Biochemist: What surface does this nanobody cover on its target, a Pseudomonas response regulator with a CheY-like receiver domain and an HTH DNA-binding domain?

Target: MLDVKVDLTCTELDLFTQVVWRLRHAGGCEEEVRRQILLDVTELLKSDYGASYVYDDRKDISTRCVSLNIDQVKLGEYQAHHHVADCITRKMRAQRQAARVDDVIDRRALEASEHYNEFLKPCGMHYGINVFFFQDGRDIGDLRIWRGADQPPFGVRDVLLLKALTPYFEESLSPVQQTPSLLTRREQAVVEHVAAGCSDKEIARLMGIGFTTVRTHLKNAMHKTGASNRTDLAVRGRPQ

Starting nanobody: EVQLVESGGGLVQAGGSLRLSCVASGITISRYMLAWYRQPPGNERDWVATIRISRTKYADSVKGRFTVSRDNAKNTLYLQMNSLEPEDTATYYCWDYNHQIWGQGTLVTVSS

Co-folded model of the target and the binder:
Amino acid sequence: MLDVKVDLTCTELDLFTQVVWRLRHAGGCEEEVRRQILLDVTELLKSDYGASYVYDDRKDISTRCVSLNIDQVKLGEYQAHHHVADCITRKMRAQRQAARVDDVIDRRALEASEHYNEFLKPCGMHYGINVFFFQDGRDIGDLRIWRGADQPPFGVRDVLLLKALTPYFEESLSPVQQTPSLLTRREQAVVEHVAAGCSDKEIARLMGIGFTTVRTHLKNAMHKTGASNRTDLAVRGRPQ
Amino acid sequence: EVQLVESGGGLVQAGGSLRLSCVASGITISRYMLAWYRQPPGNERDWVATIRISRTKYADSVKGRFTVSRDNAKNTLYLQMNSLEPEDTATYYCWDYNHQIWGQGTLVTVSS
Repeated sequence: MLDVKVDLTCTELDLFTQVVWRLRHAGGCEEEVRRQILLDVTELLKSDYGASYVYDDRKDISTRCVSLNIDQVKLGEYQAHHHVADCITRKMRAQRQAARVDDVIDRRALEASEHYNEFLKPCGMHYGINVFFFQDGRDIGDLRIWRGADQPPFGVRDVLLLKALTPYFEESLSPVQQTPSLLTRREQAVVEHVAAGCSDKEIARLMGIGFTTVRTHLKNAMHKTGASNRTDLAVRGRPQ
Repeated sequence: EVQLVESGGGLVQAGGSLRLSCVASGITISRYMLAWYRQPPGNERDWVATIRISRTKYADSVKGRFTVSRDNAKNTLYLQMNSLEPEDTATYYCWDYNHQIWGQGTLVTVSS
């Protein structure tokens, strides 16, 4: 299946790693987690538009929308009226894996549809790639990423990147779960400064504590999190 | 803790130029999606430009006249505004998509 090699730039690796970190260390509410992931994934896939929903199987409808760069009036119309004409979501969800809309839906049929002409096109959404996530058969969220007509269509590389992320979505913490921190308040603050690129000397100055105290907090944070080095700790300490 | 502070606004004649700055603290701008918006007097905020790692986009009304750039060493986002028109008169704001934080704004007045 993966006969195509995928090379990551340093920026792409950082973004991929940031998504994985957010999924393993999710704090705050489920919507905030999905919003941060949308920001990272749209950057990773060089895309301008995105949405994340949780599909309600009983009502056969997309719920709990989080969106990026989608006209809110049009989005409200979709949620209230046009979801009935959505010719994409059920078919894409049935793929059970990341897929390009063009691989599932004929382009001419899409562009002739009410869904495209009343919602997607007015919002600037032309080329789509979707992935739906499941835990024990239950829909736990999705990503619906779109490019405008002035960009190239999604390639196989984009599909492979989303497929690589899928296990982390499906094997990670519940998107709604609030997890208490293992770290003390001071340890968390030190880790956050490390993630921001600060030196131990800068952290000591910023926090108003001694250099030795900073190193103690770092040592404790690495022990508690299982981080093997400062770089690993920096990845784990990224803002939610 | 995330803070955005805009500066560089002022009074300028039509056809003139201004360079706005947005200094960020609590984030490193190279990692975050940032935008410029503007609010004309008595009107809603309008999107002006968005800068990402890989691309920058502009509203049609400013394309070719405005340029967004960043200086990562100074943790600063810039908006270079050329060929200013009276309709560019507005308070200009930075927006951080990740933290959903607005700056305080800087007023630009373009006289005819």

Structural biologist: It covers a helical face bearing the target's Asp14, Arg35, Gln36, Leu39 and Glu43, and neighbouring strands bearing Asp48 and Leu68. Numbering is sequential along each chain, not by an antibody scheme. Every structure and outcome here is computed, with no laboratory measurement behind it.

Biochemist: What is the outcome of changing the binder's Met33 to Leu in CDR1 and Asn98 to Ile in CDR3?

Structural biologist: A large predicted improvement, making this the parent for further variants. Leu33 keeps methionine's contact with the target's Leu39 but loses Leu68. Ile98 gives up hydrogen bonds to the target's Gln36 and lies against Arg35, Gln36 and Leu39, retaining a backbone hydrogen bond to Arg35. Added nonpolar contact may help, though neither substitution is isolated.

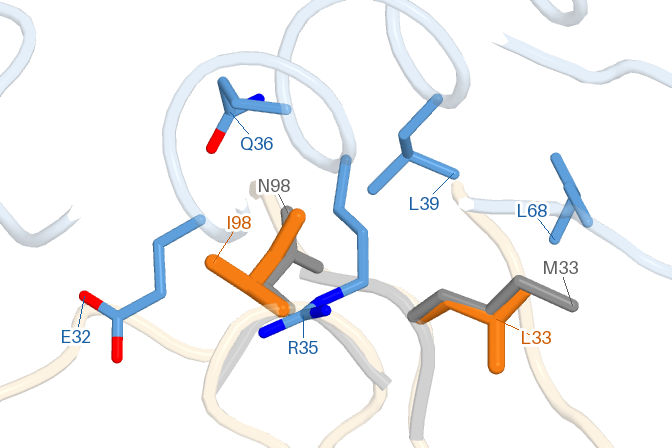
Met33 to Leu and Asn98 to Ile near the target's Arg35, Gln36, Leu39 and Leu68, with old side chains gray, new ones orange and target residues blue. Dashes in these pictures mark polar contacts in a single prediction; the text follows the consensus of the predictions, so the two can differ.

Biochemist: Does Tyr97 to Arg with Ile98 to Val make the binder stick better?

Structural biologist: No, predicted binding is far worse, and the parent stays. Tyr97, in CDR3, rests against the target's Arg35, Ser67 and Leu68 and hydrogen-bonds to Ser67's backbone. The variant cannot be placed reliably; perhaps arginine is repelled by Arg35.

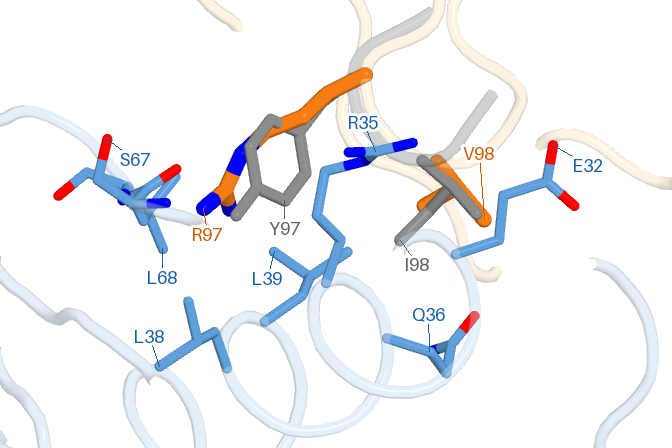
Tyr97 to Arg and Ile98 to Val, overlaid on the parent's pose near the target's Arg35, Ser67 and Leu68.

Biochemist: Is Arg52 to Tyr, in CDR2, expected to enhance or reduce affinity?

Structural biologist: Neither, so the parent remains. Arginine forms a salt bridge with the target's Glu43 and a hydrogen bond to Thr42. Tyrosine instead leans on Glu43 and hydrogen-bonds to Asn69, suggesting that this charge is replaceable.

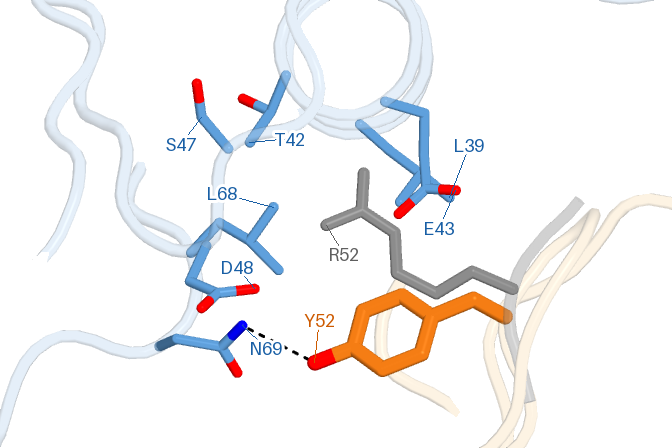
Arg52 to Tyr beside the target's Thr42, Glu43 and Asn69.

Biochemist: Would Tyr32 to Asn, in CDR1, be preferred over the parent?

Structural biologist: Yes, it is predicted to bind better and becomes the parent. Tyrosine only grazes the target's Gln36 and Leu39, and asparagine just brushes Leu39. The binder's neighbouring Arg31 gains a backbone hydrogen bond to Gln36, so removing the ring may let the loop settle.

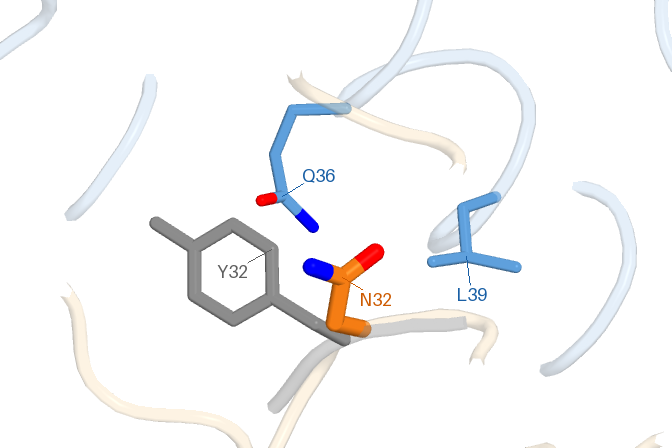
Tyr32 to Asn near the target's Gln36 and Leu39.

Biochemist: What comes of Ile98 to Val alone?

Structural biologist: No meaningful predicted shift, so isoleucine stays. Valine keeps the backbone bond to the target's Arg35 and the contact with Gln36, trading packing against Arg35 for Glu32. Either branched side chain seems to fit, which points to Arg97 as the earlier pair's problem.

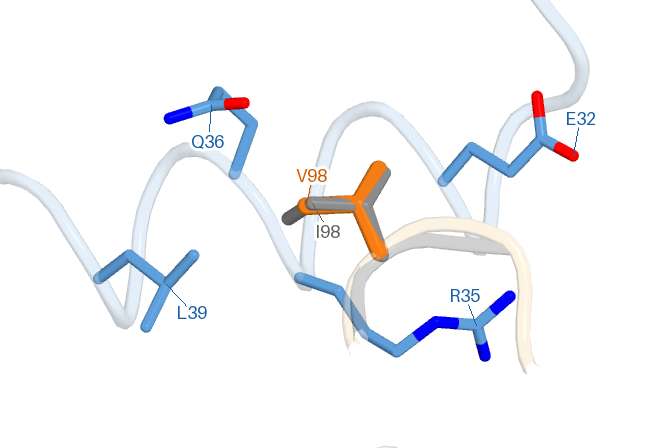
Ile98 to Val beside the target's Glu32, Arg35 and Gln36.

Biochemist: Do Leu33 to Val, Arg52 to Tyr, Ile53 to Asp and Gln100 to Met together strengthen binding?

Structural biologist: No, the prediction is far worse, with no dependable binding mode, and the parent stands. In the parent, Leu33 meets the target's Leu39, Arg52 and Ile53 meet Glu43, and Gln100 meets Arg35. Aspartate beside Glu43 could be repulsive, but the blame cannot be assigned.

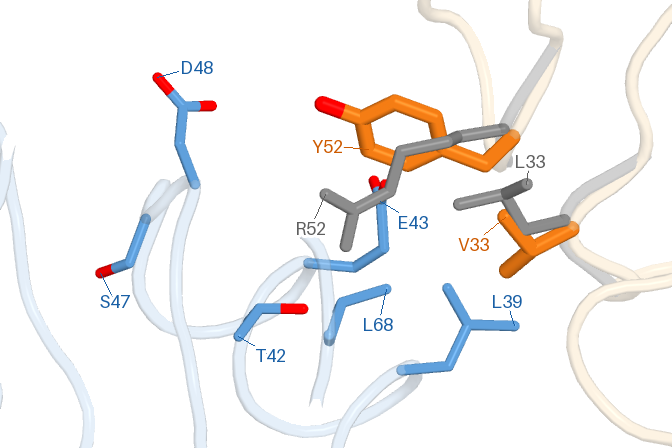
Leu33 to Val and Arg52 to Tyr, overlaid on the parent's pose near the target's Leu39 and Glu43.

Biochemist: Should Arg31 to Asn with Ile98 to Gln raise or lower affinity?

Structural biologist: It is expected to lower it, so neither is kept. Asn31 loses arginine's salt bridge to the target's Asp14 and its contacts with Gln18 and the hydrogen-bonding partner Gln36, which it now only skims. Gln98 adds hydrogen bonds to the Glu32 and Gln36 backbones, while the binder's Tyr97 loses its bond to Arg35. The new bonds apparently do not repay the losses.

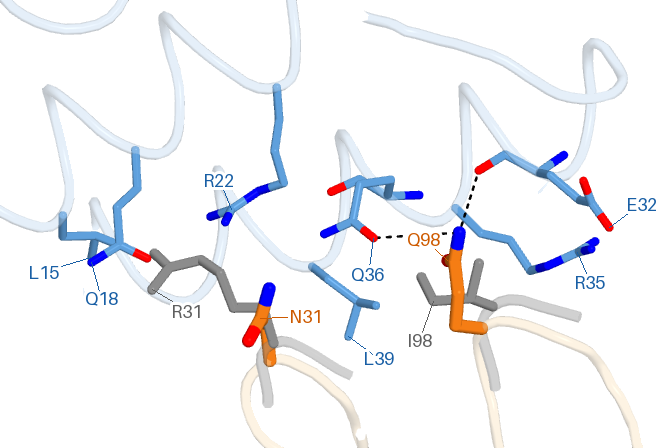
Arg31 to Asn and Ile98 to Gln near the target's Gln18, Glu32 and Gln36.

Biochemist: Would Arg52 to Ser with Ile98 to Trp be preferred?

Structural biologist: No, the parent is predicted to bind better and stays. Ser52 offers the target's Glu43 a hydrogen bond in place of a salt bridge. Trp98 keeps contact with Gln36 but loses the packing and backbone bond at Arg35. Either the shortening or the bulk could be responsible.

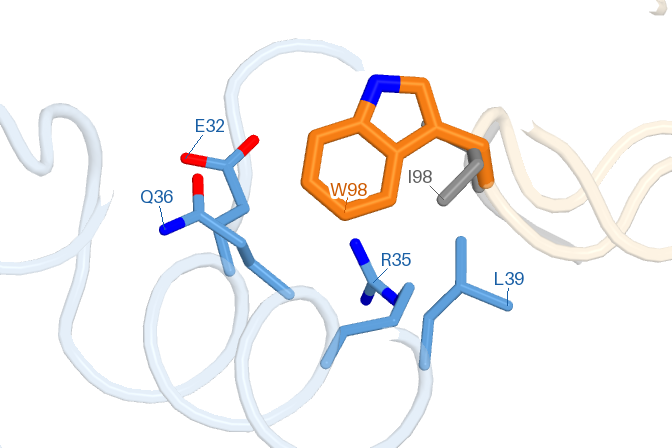
Ile98 to Trp beside the target's Arg35 and Gln36.

Biochemist: What is the outcome of Arg52 to Met, Ile53 to Arg, Ser54 to Ala and His99 to Ser?

Structural biologist: A predicted improvement, and all four enter the parent. Met52 lies against the target's Glu43 without the old salt bridge. Where isoleucine simply touched Glu43, Arg53 forms salt bridges with Asp14 and Glu43, adds a backbone bond to Glu43 and contacts Leu15. Ala54 loses a hydrogen bond to Glu43, and Ser99 largely withdraws from Glu32. A positive charge between acidic residues is a plausible explanation, but the credit belongs to the set.

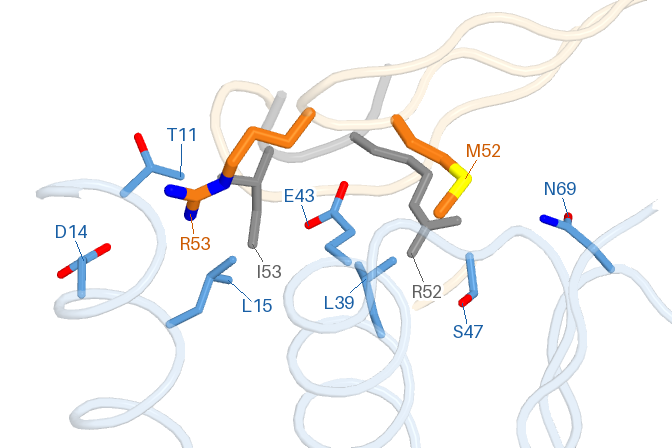
Arg52 to Met and Ile53 to Arg near the target's Asp14, Leu15 and Glu43.

Biochemist: Does Leu33 to Tyr tighten binding?

Structural biologist: No, predicted binding is far worse, so leucine stays. Leu33 now touches the target's Leu39 and Leu68. Tyrosine keeps both and hydrogen-bonds to Asn69, but the binder shifts, losing packing between Met52 and the target's Glu43, and between Arg55 and Asp48. The ring may be wedging CDR2 away.

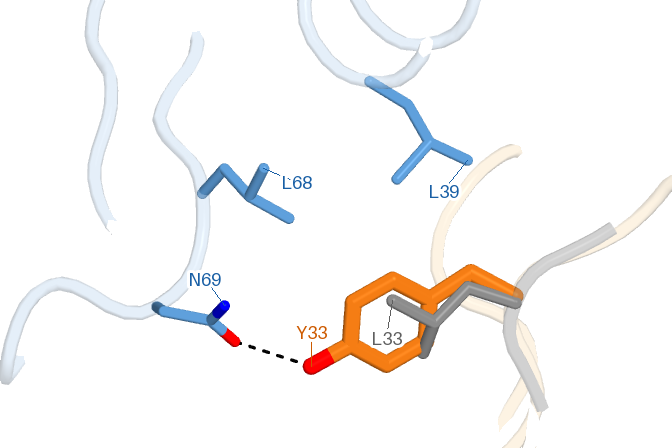
Leu33 to Tyr beside the target's Leu39, Leu68 and Asn69.

Biochemist: Is Arg55 to Lys with Tyr97 to Gly expected to enhance or reduce affinity?

Structural biologist: To reduce it greatly, leaving the parent in place. Lys55 preserves the salt bridges to the target's Asp48 and Asp150. Gly97 abandons Leu39, Ser67 and Leu68 and hardly reaches Arg35, making the missing ring the likelier cause.

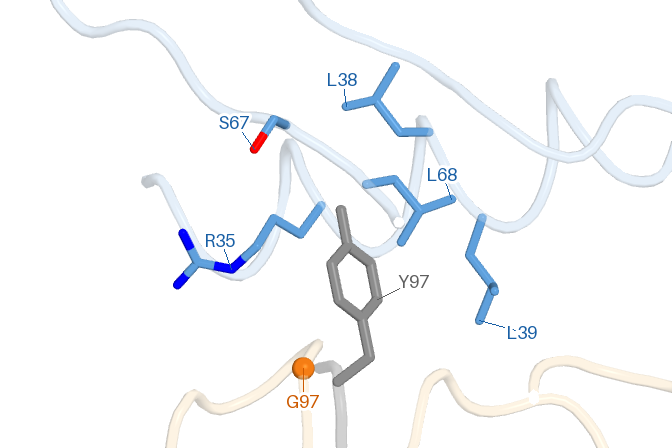
Tyr97 to Gly near the target's Arg35, Leu39, Ser67 and Leu68.

Biochemist: Would a variant with Leu33 to Lys, Arg55 to Thr, Tyr97 to Lys and Gln100 to Tyr be preferred?

Structural biologist: No, the parent is predicted to bind far better and is retained. No trustworthy pose emerges. Lysines would bring charge to the target's Leu39 and Leu68, threonine cannot reproduce Arg55's salt bridges, and Tyr100 adds bulk beside Arg35. Their effects cannot be separated.

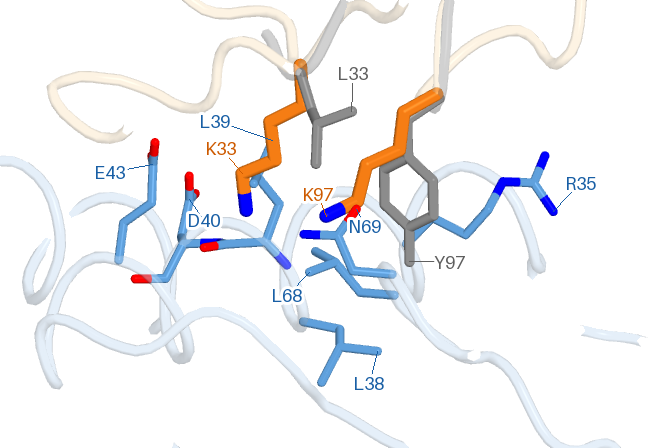
Leu33 to Lys and Tyr97 to Lys, overlaid on the parent's pose near the target's Arg35, Leu39 and Leu68.

Biochemist: What comes of Leu33 to Phe with Ala54 to Gly?

Structural biologist: A large predicted reduction, so both are dropped. Phe33 adds the target's Asn69 to leucine's contacts, while Gly54 loses a faint touch on Glu43. The binder's Met52 and Arg55 lose the same packing as with Tyr33, and Arg53 loses its backbone bond. Ring bulk is again suspect, though glycine may also loosen CDR2.

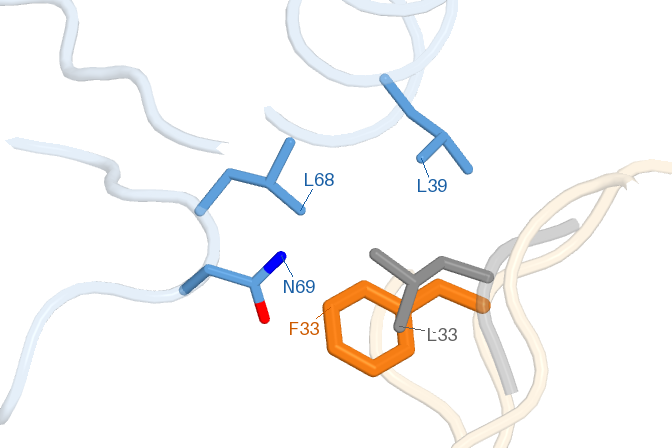
Leu33 to Phe beside the target's Leu39, Leu68 and Asn69.

Biochemist: Does Tyr97 to Asp improve binding?

Structural biologist: No, it is predicted to be far worse, with no credible placement, and tyrosine stays. Aspartate might pair with the target's Arg35, but cannot cover Leu39 and Leu68 as the ring does. That nonpolar coverage probably matters more than charge.

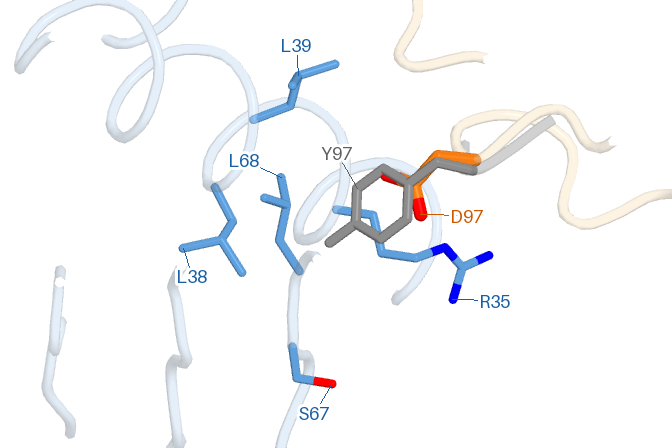
Tyr97 to Asp, overlaid on the parent's pose near the target's Arg35, Leu39 and Leu68.

Biochemist: Should Ile98 to Tyr raise or lower affinity?

Structural biologist: It is expected to lower it sharply, so the parent holds. Tyrosine keeps the target's Gln36 and the backbone bond to Arg35, but loses packing against Glu32 and Arg35, while the binder's Tyr97 loses packing against Ser67. The site seems to suit a compact side chain, though these contacts hardly explain so large a drop.

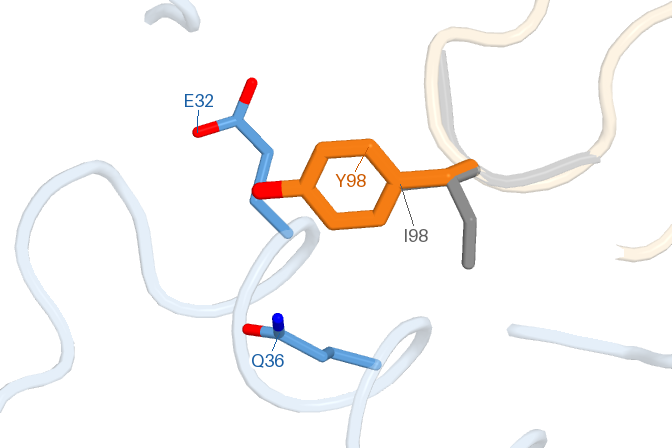
Ile98 to Tyr beside the target's Glu32 and Gln36.

Biochemist: Which design comes out best overall?

Structural biologist: The one carrying Asn32, Leu33, Met52, Arg53, Ala54, Ile98 and Ser99. It has a confidently modelled interface and is predicted to bind far better than the starting nanobody.

Final nanobody: EVQLVESGGGLVQAGGSLRLSCVASGITISRNLLAWYRQPPGNERDWVATIMRARTKYADSVKGRFTVSRDNAKNTLYLQMNSLEPEDTATYYCWDYISQIWGQGTLVTVSS

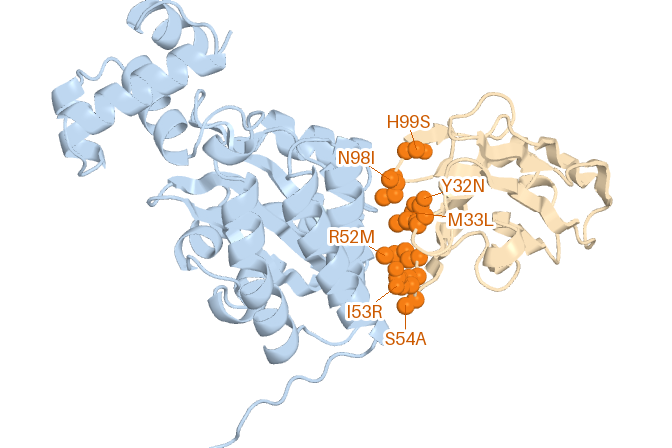
The final complex, with the target pale blue, the binder pale orange and side chains that differ from the start as orange spheres.

Biochemist: What does this target want from a binder?

Structural biologist: The predictions favor covering the target's Leu39 and Leu68 with tyrosine at binder position 97 and leucine at 33. They favor isoleucine or valine at 98, against the helix bearing Arg35 and Gln36, and asparagine over tyrosine at 32. In CDR2, the best model sets Arg53 between the target's Asp14 and Glu43, and Arg55 and Lys57 at Asp48, though none is tested alone. Position 52 need not be charged. The predictions argue against aromatic rings at 33 or 98, and against replacing Tyr97 with glycine or a charged residue.